# Tuning a nanobody against a bacterial quinone reductase

The target was NAD(P)H dehydrogenase (quinone) from Caminicella sporogenes. Its binding site combined a lysine-rich helix, a neighbouring strand and the loop after it, and a charged helix near the C-terminus.

Target sequence: MKIAIIYHSETGNTQKVANLIAKGVEKIEGVEAKCMSIDNVDKEFIEDAKAVFFGTPTYAGSYSWQMKKWLDTCKLKLAGKVGCVFATENYLGGGADNAELALLSELLVKGMFVYSVGSSEGKPYTHFGAVCIKDGDEDQKKRVEIFAERVAKNVKKLFNE

The binder was a nanobody of 123 residues, starting from this sequence: QVQLQESGGGLVQAGSSLRLACAATGSIYRIDEMGWYRQAPGKQRGMVAIIESSGSTEYADSVKGRFTISRDNAKNTVYLQMNSLKPEDTATYYCHAMLSTDPKKPDQTRLYWGQGTQVTVSS

Predicted complex (target, then binder):
């Protein structure tokens, strides 16, 4: 089962969180992850993927205009896939939750089944998706891996993989 | 294409030391990180130690002060020096690497795993 991880990163923080997503999903047997920036996507891998994670820095309280441009100009068929988000921020309360909600709303319009696990599998809760302050402290990094693992488990079940 | 080859596992007494090595070979453009995960029977695979291309390291709390990760960039090889081994360190140790294989697409990266090497620590 393929899971794509697509990110925008200027400072490398969001890229490092994408790597943690890859580690989390590959804890589930038969899951193959690929990380890619919005600048160089693997179209064939994305089209074959059952789930796609979208990662963004928080700029001015929302997701980046570069991720917005990529999604607005994307010709790939995302509809019917599971859509998941993660975000980085520079400060506690830096707007990453709002960035995630805004990003999730665009995934809904593209016809994706959005999923965050939320509180459904106990602590740690993942609400709208994973958040790190910069590249994340130890607890934030563990939460990212758990979030990704739980998503991959439930996506595998959903598609009978 | 890309292969990770672990070596250095074995059976030792508690308090002993072992040194694991993992060499990455094949069509490799850039290694973003390498490291070690371990899995004991009936448990999930857990992080042990990671070294990033920057030289930054991270360790699981259970191994801090006992294990040291290091890297030889010329050989694409990572080492795990395991000192003061305990029975609870008994596991299969898996090498991993996050890397790209295409110089034209350096930001397309995948996670690769070794086959694992057994470490058994007897009391």
């Amino acid at each position: 089962m393929k899971i794509a991880i697509i990110y925008h990163s200027e400072t490398g923080n969001t890229q490092k969180v994408a790597n943690l997503i890859a580690k989390g999903v590959e804890k589930i047997e038969g899951v193959e992850a690929k990380c890619m920036s919005i600048d160089n996507v693997d179209k064939e891998f994305i089209e074959d993927a059952k789930a796609v994670f979208f990662g963004t820095p928080t700029y001015a309280g929302s997701y980046s205009w570069q991720m917005k441009k990529w999604l607005d100009t994307c010709k790939l068929k995302l509809a019917g896939k599971v859509g998941c988000v993660f975000a980085t921020e520079n400060y506690l309360g830096g707007g990453a939750d709002n960035a995630e909600l805004a990003l999730l709303s665009e995934l809904l319009v593209k016809g994706m089944f959005v999923y965050s696990v939320g509180s459904s599998e106990g602590k740690p809760y993942t609400h709208f998706g994973a958040v790190c302050i910069k590249d994340g402290d130890e607890d934030q990094k563990k939460r990212v891996e758990i979030f990704a693992e739980r998503v991959a488990k439930n996506v595998k079940k959903l598609f009978n993989e | 294409q890309v292969q990770l080859q672990e070596s250095g596992g074995g059976l030792v007494q508690a308090g002993s030391s072992l040194r694991l090595a993992c060499a990455a070979t094949g069509s490799i453009y850039r290694i973003d990180e390498m490291g070690w995960y371990r899995q004991a029977p009936g448990k999930q695979r857990g992080m042990v130690a990671i070294i990033e291309s920057s030289g930054s390291t991270e360790y699981a709390d259970s191994v801090k002060g006992r294990f040291t990760i290091s890297r030889d960039n010329a050989k694409n090889t990572v080492y795990l020096q395991m000192n003061s081994l305990k029975p609870e360190d008994t596991a299969t140790y898996y090498c991993h690497a996050m890397l790209s294989t295409d110089p034209k697409k350096p930001d397309q990266t995948r996670l690769y795993w070794g086959q694992g090497t057994q470490v058994t620590v007897s009391s």

All structures and binding effects were predicted by evaluating computer-built interfaces, and none was measured. Residues are numbered sequentially along each chain, not by an antibody scheme. Substitutions always refer to the binder, and each round was compared with the best design so far, called the working design.

## Round 1

E33G, I50V and L111A shortened a side chain in each CDR. Binder E33 had formed a salt bridge with target K23, I50 had grazed that lysine, and L111 had rested against target A22, K23 and E26. The variant was predicted to bind less avidly than the starting design and was dropped.

G33 made no lasting contact, and A111 reached only target E26. Losing both charge pairing and packing around target K23 probably contributed.

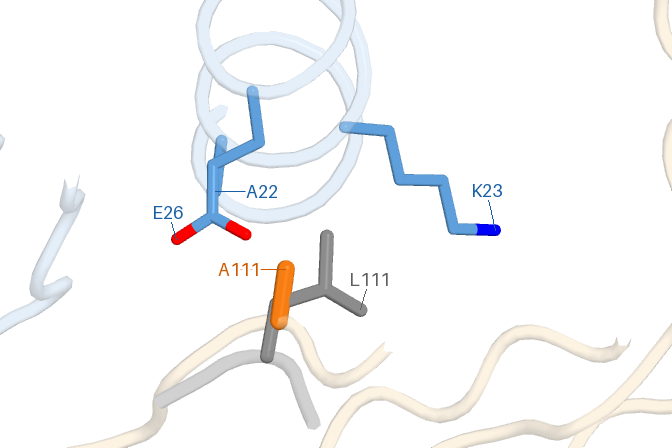
L111A beside target A22, K23 and E26, with the old side chain gray, the new one orange and target residues blue. Here and below, any dashes link polar atoms that lie close in one sampled model; the discussion ignores those that don't recur across predictions.

## Round 2

E52L and E58D in CDR2 accompanied K105Y in CDR3. Binder E52 and E58 had paired with target K16 and K141, respectively, while K105 had no regular partner. These substitutions were expected to strengthen the complex, and the variant became the working design.

L52 lay against target K16, D58 kept the bridge to target K141 despite nearby target D135, and Y105 met target N40. Added packing may have helped, although no single substitution could be credited.

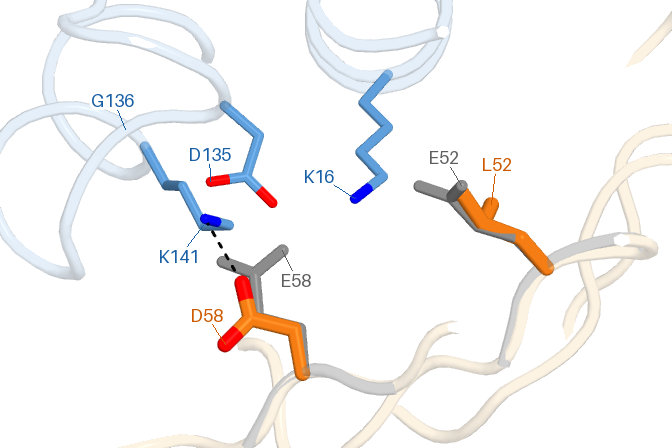
E58D and E52L near target K16, D135 and K141, with the old binder superimposed on the new pose.

## Round 3

E33D, D107E and R110A were combined. Binder E33 had engaged target N19 and K23. In CDR3, D107 had touched target S37 near the like-charged target D39, and R110 had lain across target E32 and K34, pairing with the glutamate. With these changes, binding was predicted to be far poorer, so they were discarded.

D33 kept its salt bridge but lost target N19, E107 gained a backbone hydrogen bond to target S37, and A110 only brushed target A33. The shorter reach at binder positions 33 and 110 plausibly outweighed the new bond.

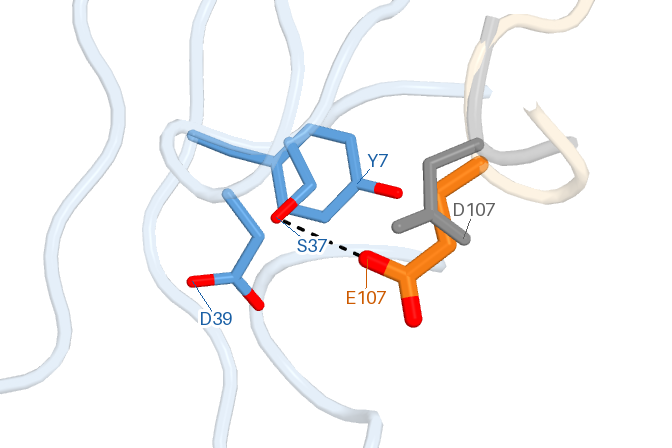
D107E beside target Y7, S37 and D39.

## Round 4

Y105E, D107V and T109L all fell in CDR3. Binder Y105 had contacted target N40, D107 had touched target S37, and T109 had shared a backbone hydrogen bond with target C35. The substitutions yielded a much looser predicted binder and were not kept.

The variant could not be placed reliably on the target, so contacts offered no explanation.

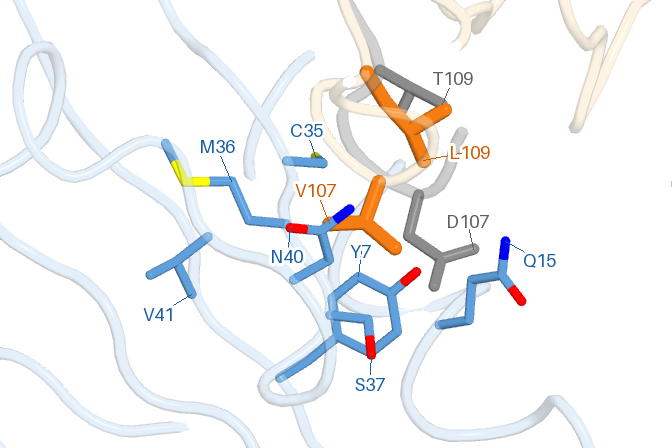
D107V and T109L near target C35, M36 and S37, with the variant superimposed on the earlier pose.

## Round 5

M98F replaced a CDR3 methionine that had nestled between N19 and A22 of the target helix and C35 of its strand. The variant was predicted to bind far less avidly than the working design, so methionine stayed.

F98 touched target N19, A22 and K23 but not C35, and binder K104 and Y105 lost their contacts with target N40. A rigid ring probably could not fit where the flexible methionine had, and so disturbed the loop.

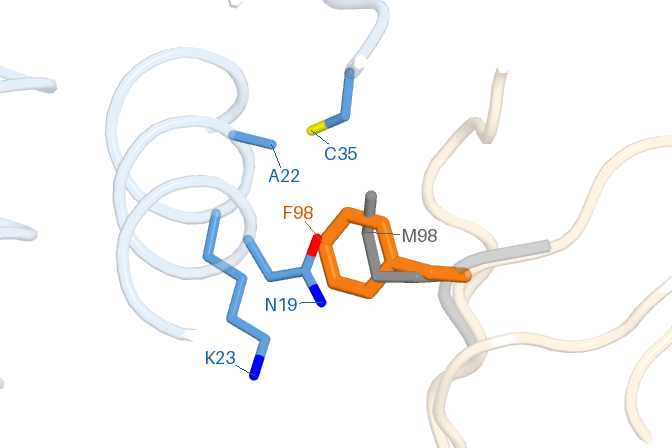
M98F among target N19, A22, K23 and C35.

## Round 6

M98Y, T109K and L111N altered CDR3. Binder M98 had spanned the target helix and strand, T109 had bonded to the backbone of target C35, and L111 had covered target K23 and E26. The set was expected to weaken the complex greatly and was rejected.

No dependable binding orientation emerged. Making two nonpolar contact residues more polar was one possible cause.

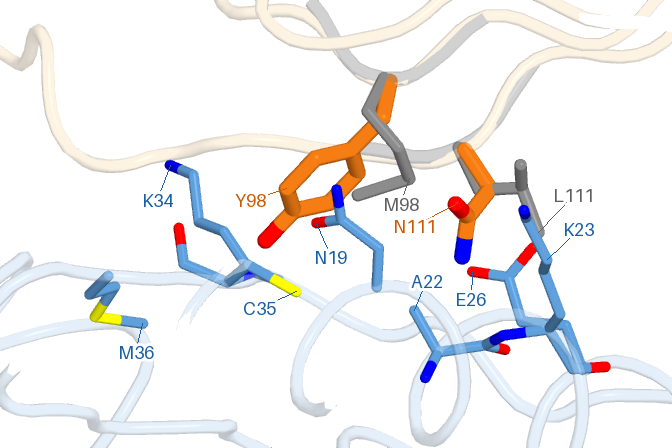
L111N and M98Y near target N19, A22, K23 and E26, with the variant superimposed on the earlier pose.

## Round 7

E33Q, R110T and L111I came next. Binder E33 and R110 had formed salt bridges with target K23 and E32, respectively, and L111 had leaned on target K23 and E26. With these substitutions, predicted binding was much poorer, and the working design stood.

The modelled arrangement was too uncertain to interpret, although neither glutamine nor threonine carries the charge those bridges require.

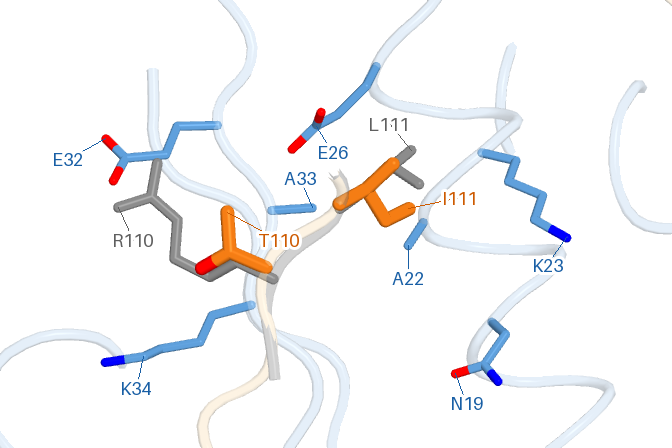
L111I and R110T near target K23, E26, E32 and K34, with the variant superimposed on the earlier pose.

## Round 8

E33I alone replaced the CDR1 glutamate that had hydrogen-bonded to target N19 and paired with target K23. It yielded a far looser binder in the prediction and was set aside.

I33 retained only packing against target N19. Binder H96 also lost its hydrogen bond to target K23, and framework Y37 lost contact with target E145. The carboxylate therefore seemed to support a wider polar network, which a hydrocarbon side chain could not do.

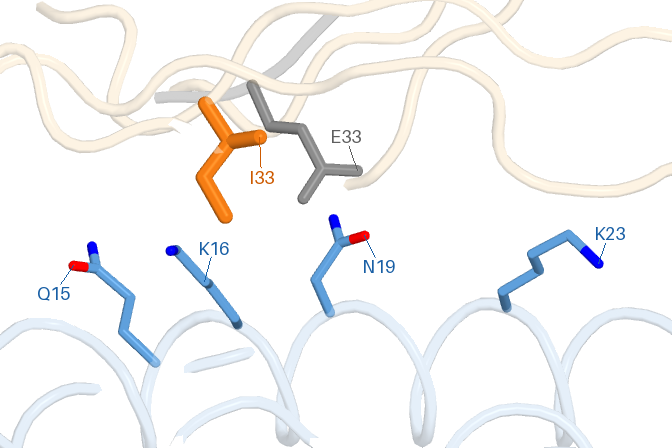
E33I beside target Q15, K16, N19 and K23.

## Round 9

I50P was paired with Y105L. Binder I50 had scarcely reached target K23, whereas Y105 had rested on target N40. The variant was expected to bind much less avidly than the working design and was dropped.

P50 remained marginal, and L105 only skimmed target N40. Proline, which lacks a backbone NH, may have distorted the start of CDR2, but its effect could not be separated from loss of the ring.

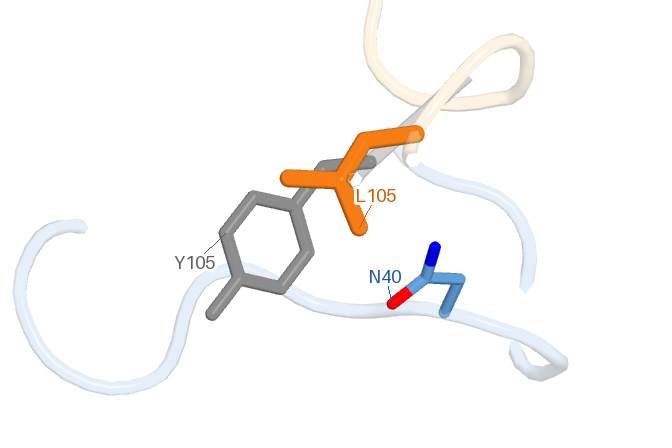
Y105L beside target N40.

## Round 10

Y105F and R110Y changed the binder tyrosine on target N40 and the arginine across target E32 and K34. The pair was expected to weaken the complex and was not retained.

F105 still covered target N40. Y110 preserved the packing and hydrogen-bonded to target K34, but the salt bridge to target E32 disappeared. The new hydrogen bond may have been insufficient compensation.

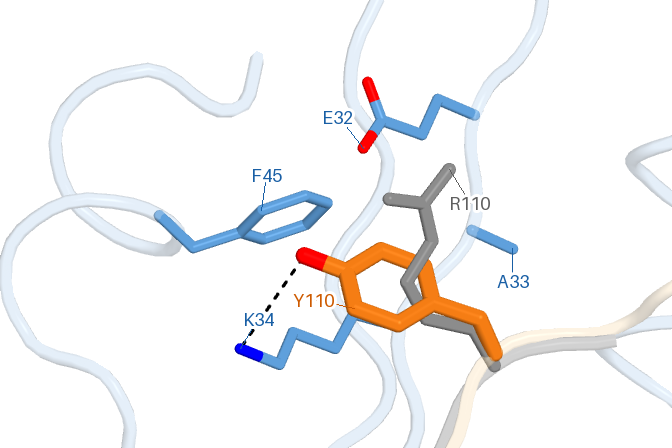
R110Y beside target E32, A33, K34 and F45.

## Round 11

L52R and H96R introduced arginines where binder L52 had touched target K16 and H96, in CDR3, had hydrogen-bonded to target K23. With both made, binding was predicted to be far poorer, and neither was kept.

The nanobody adopted a different pose, with R52 pairing with target E121 near target K153, and R96 with target E149. Repulsion from the lysine-rich helix probably disfavored the original placement.

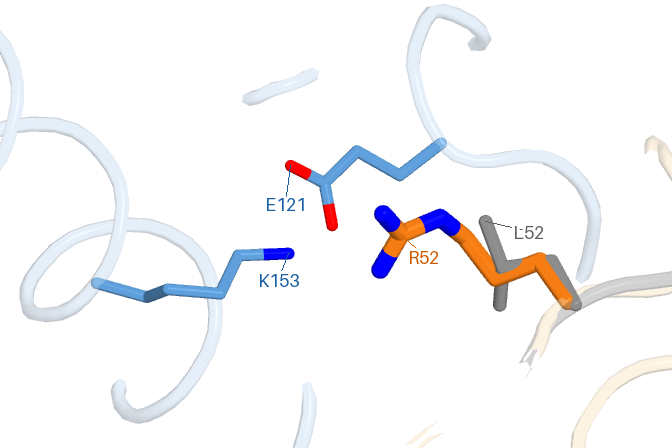
L52R near target E121 and K153, with the old binder superimposed on the new pose.

## Round 12

L52N and S54D were made in CDR2, where L52 had lain against target K16 and S54 had lacked a consistent contact. They yielded a tighter predicted binder, which became the working design.

N52 still touched target K16, and D54 formed a salt bridge with it. The added charge pair was a plausible source of the gain, though neither substitution was tested alone.

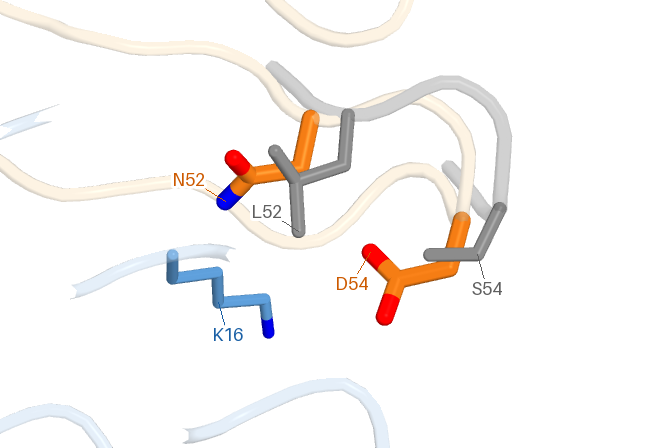
L52N and S54D beside target K16.

## Round 13

N52E accompanied T109F. Binder N52 had contacted target K16, and T109 had bonded backbone to backbone with target C35. The variant was predicted to bind far less avidly than the working design and was discarded.

No trustworthy complex was obtained. A bulky F109 might have hindered backbone pairing, or E52, accommodated in the starting design, might now have repelled binder D54.

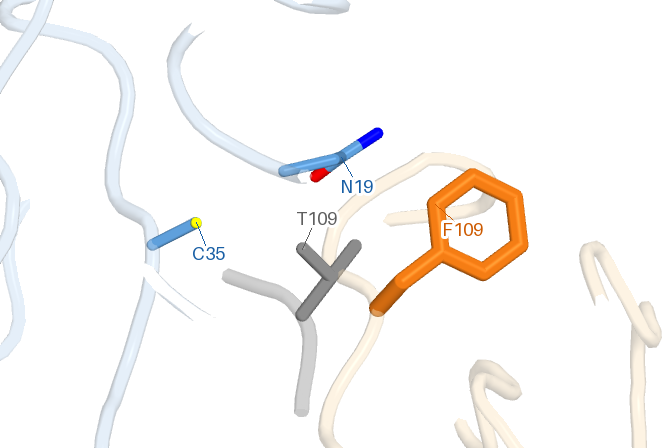
T109F beside target N19 and C35.

## Round 14

N52Y alone replaced the asparagine lying against target K16. It was expected to strengthen the complex and was carried into the working design.

Y52 contacted the same lysine, while binder E33 gained packing against target N19 and binder D32 lost a hydrogen bond to it. The aromatic ring probably offered a broader surface for the lysine's long side chain.

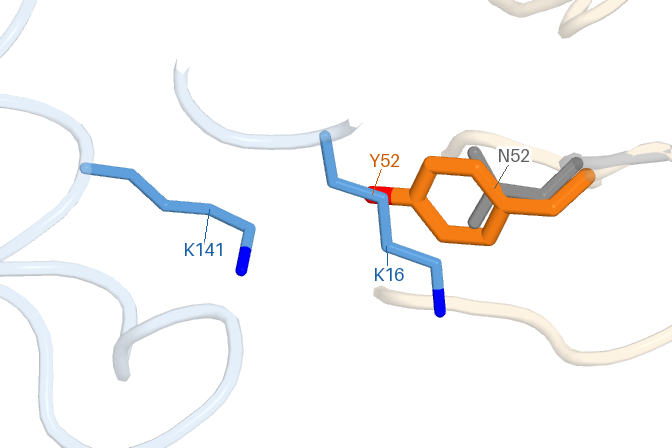
N52Y with target K16 and K141.

## Round 15

Y52L, H96E and R110N were combined. Binder Y52 had rested on target K16, H96 had hydrogen-bonded to target K23, and R110 had paired with target E32. With these changes, computed binding was much poorer, so the working design was retained.

The variant had no well-defined placement, leaving the cause unresolved. An acid offered to target K23 evidently did not rescue the combination.

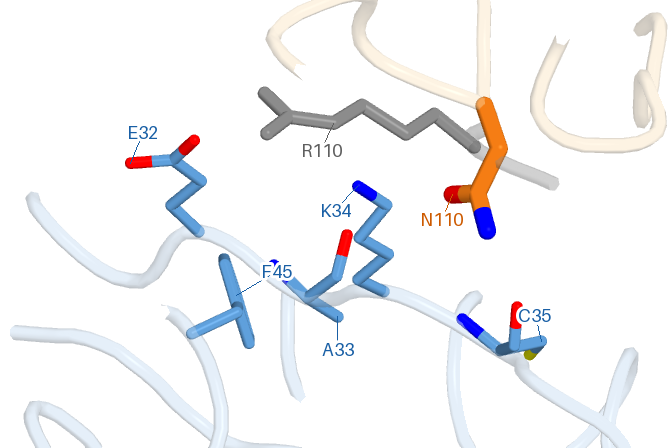
R110N near target E32, A33 and K34, with the variant superimposed on the earlier pose.

## Round 16

R110V alone removed the arginine that had bridged to target E32 while sitting near the positive target K34. It yielded a looser predicted binder and was not adopted.

V110 touched target K34 but not E32, and binder Q108 lost its hold on target K34. The salt bridge apparently mattered more than relief from the nearby like charge.

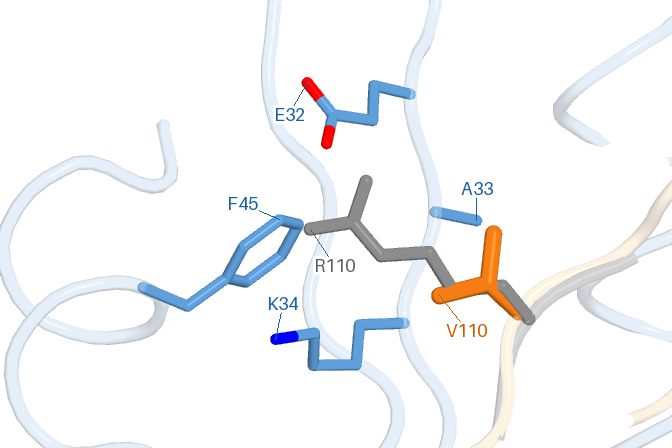
R110V beside target E32, A33, K34 and F45.

## The resulting design and its lessons

The best design came from round 14. It carried E52Y, S54D, E58D and K105Y relative to the start and was predicted to bind far better, through a confidently modelled interface.

Final sequence: QVQLQESGGGLVQAGSSLRLACAATGSIYRIDEMGWYRQAPGKQRGMVAIIYSDGSTDYADSVKGRFTISRDNAKNTVYLQMNSLKPEDTATYYCHAMLSTDPKYPDQTRLYWGQGTQVTVSS

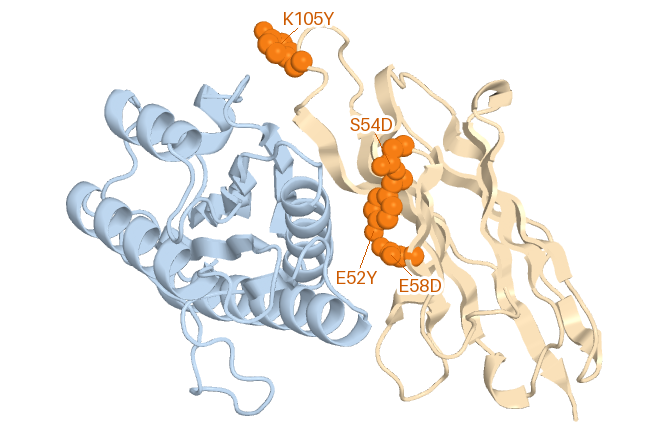
The final complex, with the target pale blue, the binder pale orange and side chains that differ from the start as orange spheres.

Along the target's lysine-rich helix, the predictions favored acidic partners supported by packing. Binder position 33 preferred glutamate, which reached both target N19 and K23, while H96, Y37 and L111 surrounded that lysine. Target K16 was best served by tyrosine at binder position 52 alongside aspartate at 54. Between helix and strand, binder position 98 favored flexible methionine over an aromatic ring.

Along the target strand and loop, the favored design kept binder R110 paired with target E32, the T109 backbone bonded to target C35, polar D107 and Q108 against target S37 and K34, and an aromatic residue at 105 on target N40. Binder D58 and Y37 engaged K141 and E145 of the target's other helix. Single substitutions supported the preferences at binder positions 33, 52, 98 and 110, whereas the rest depended on combined changes or modelled contacts.

The predictions argued against removing the charge at binder position 33 or 110, or placing a ring at 98. With less certainty about individual causes, they also disfavored arginines facing the target's lysine-rich helix, proline at 50 and larger side chains at 109.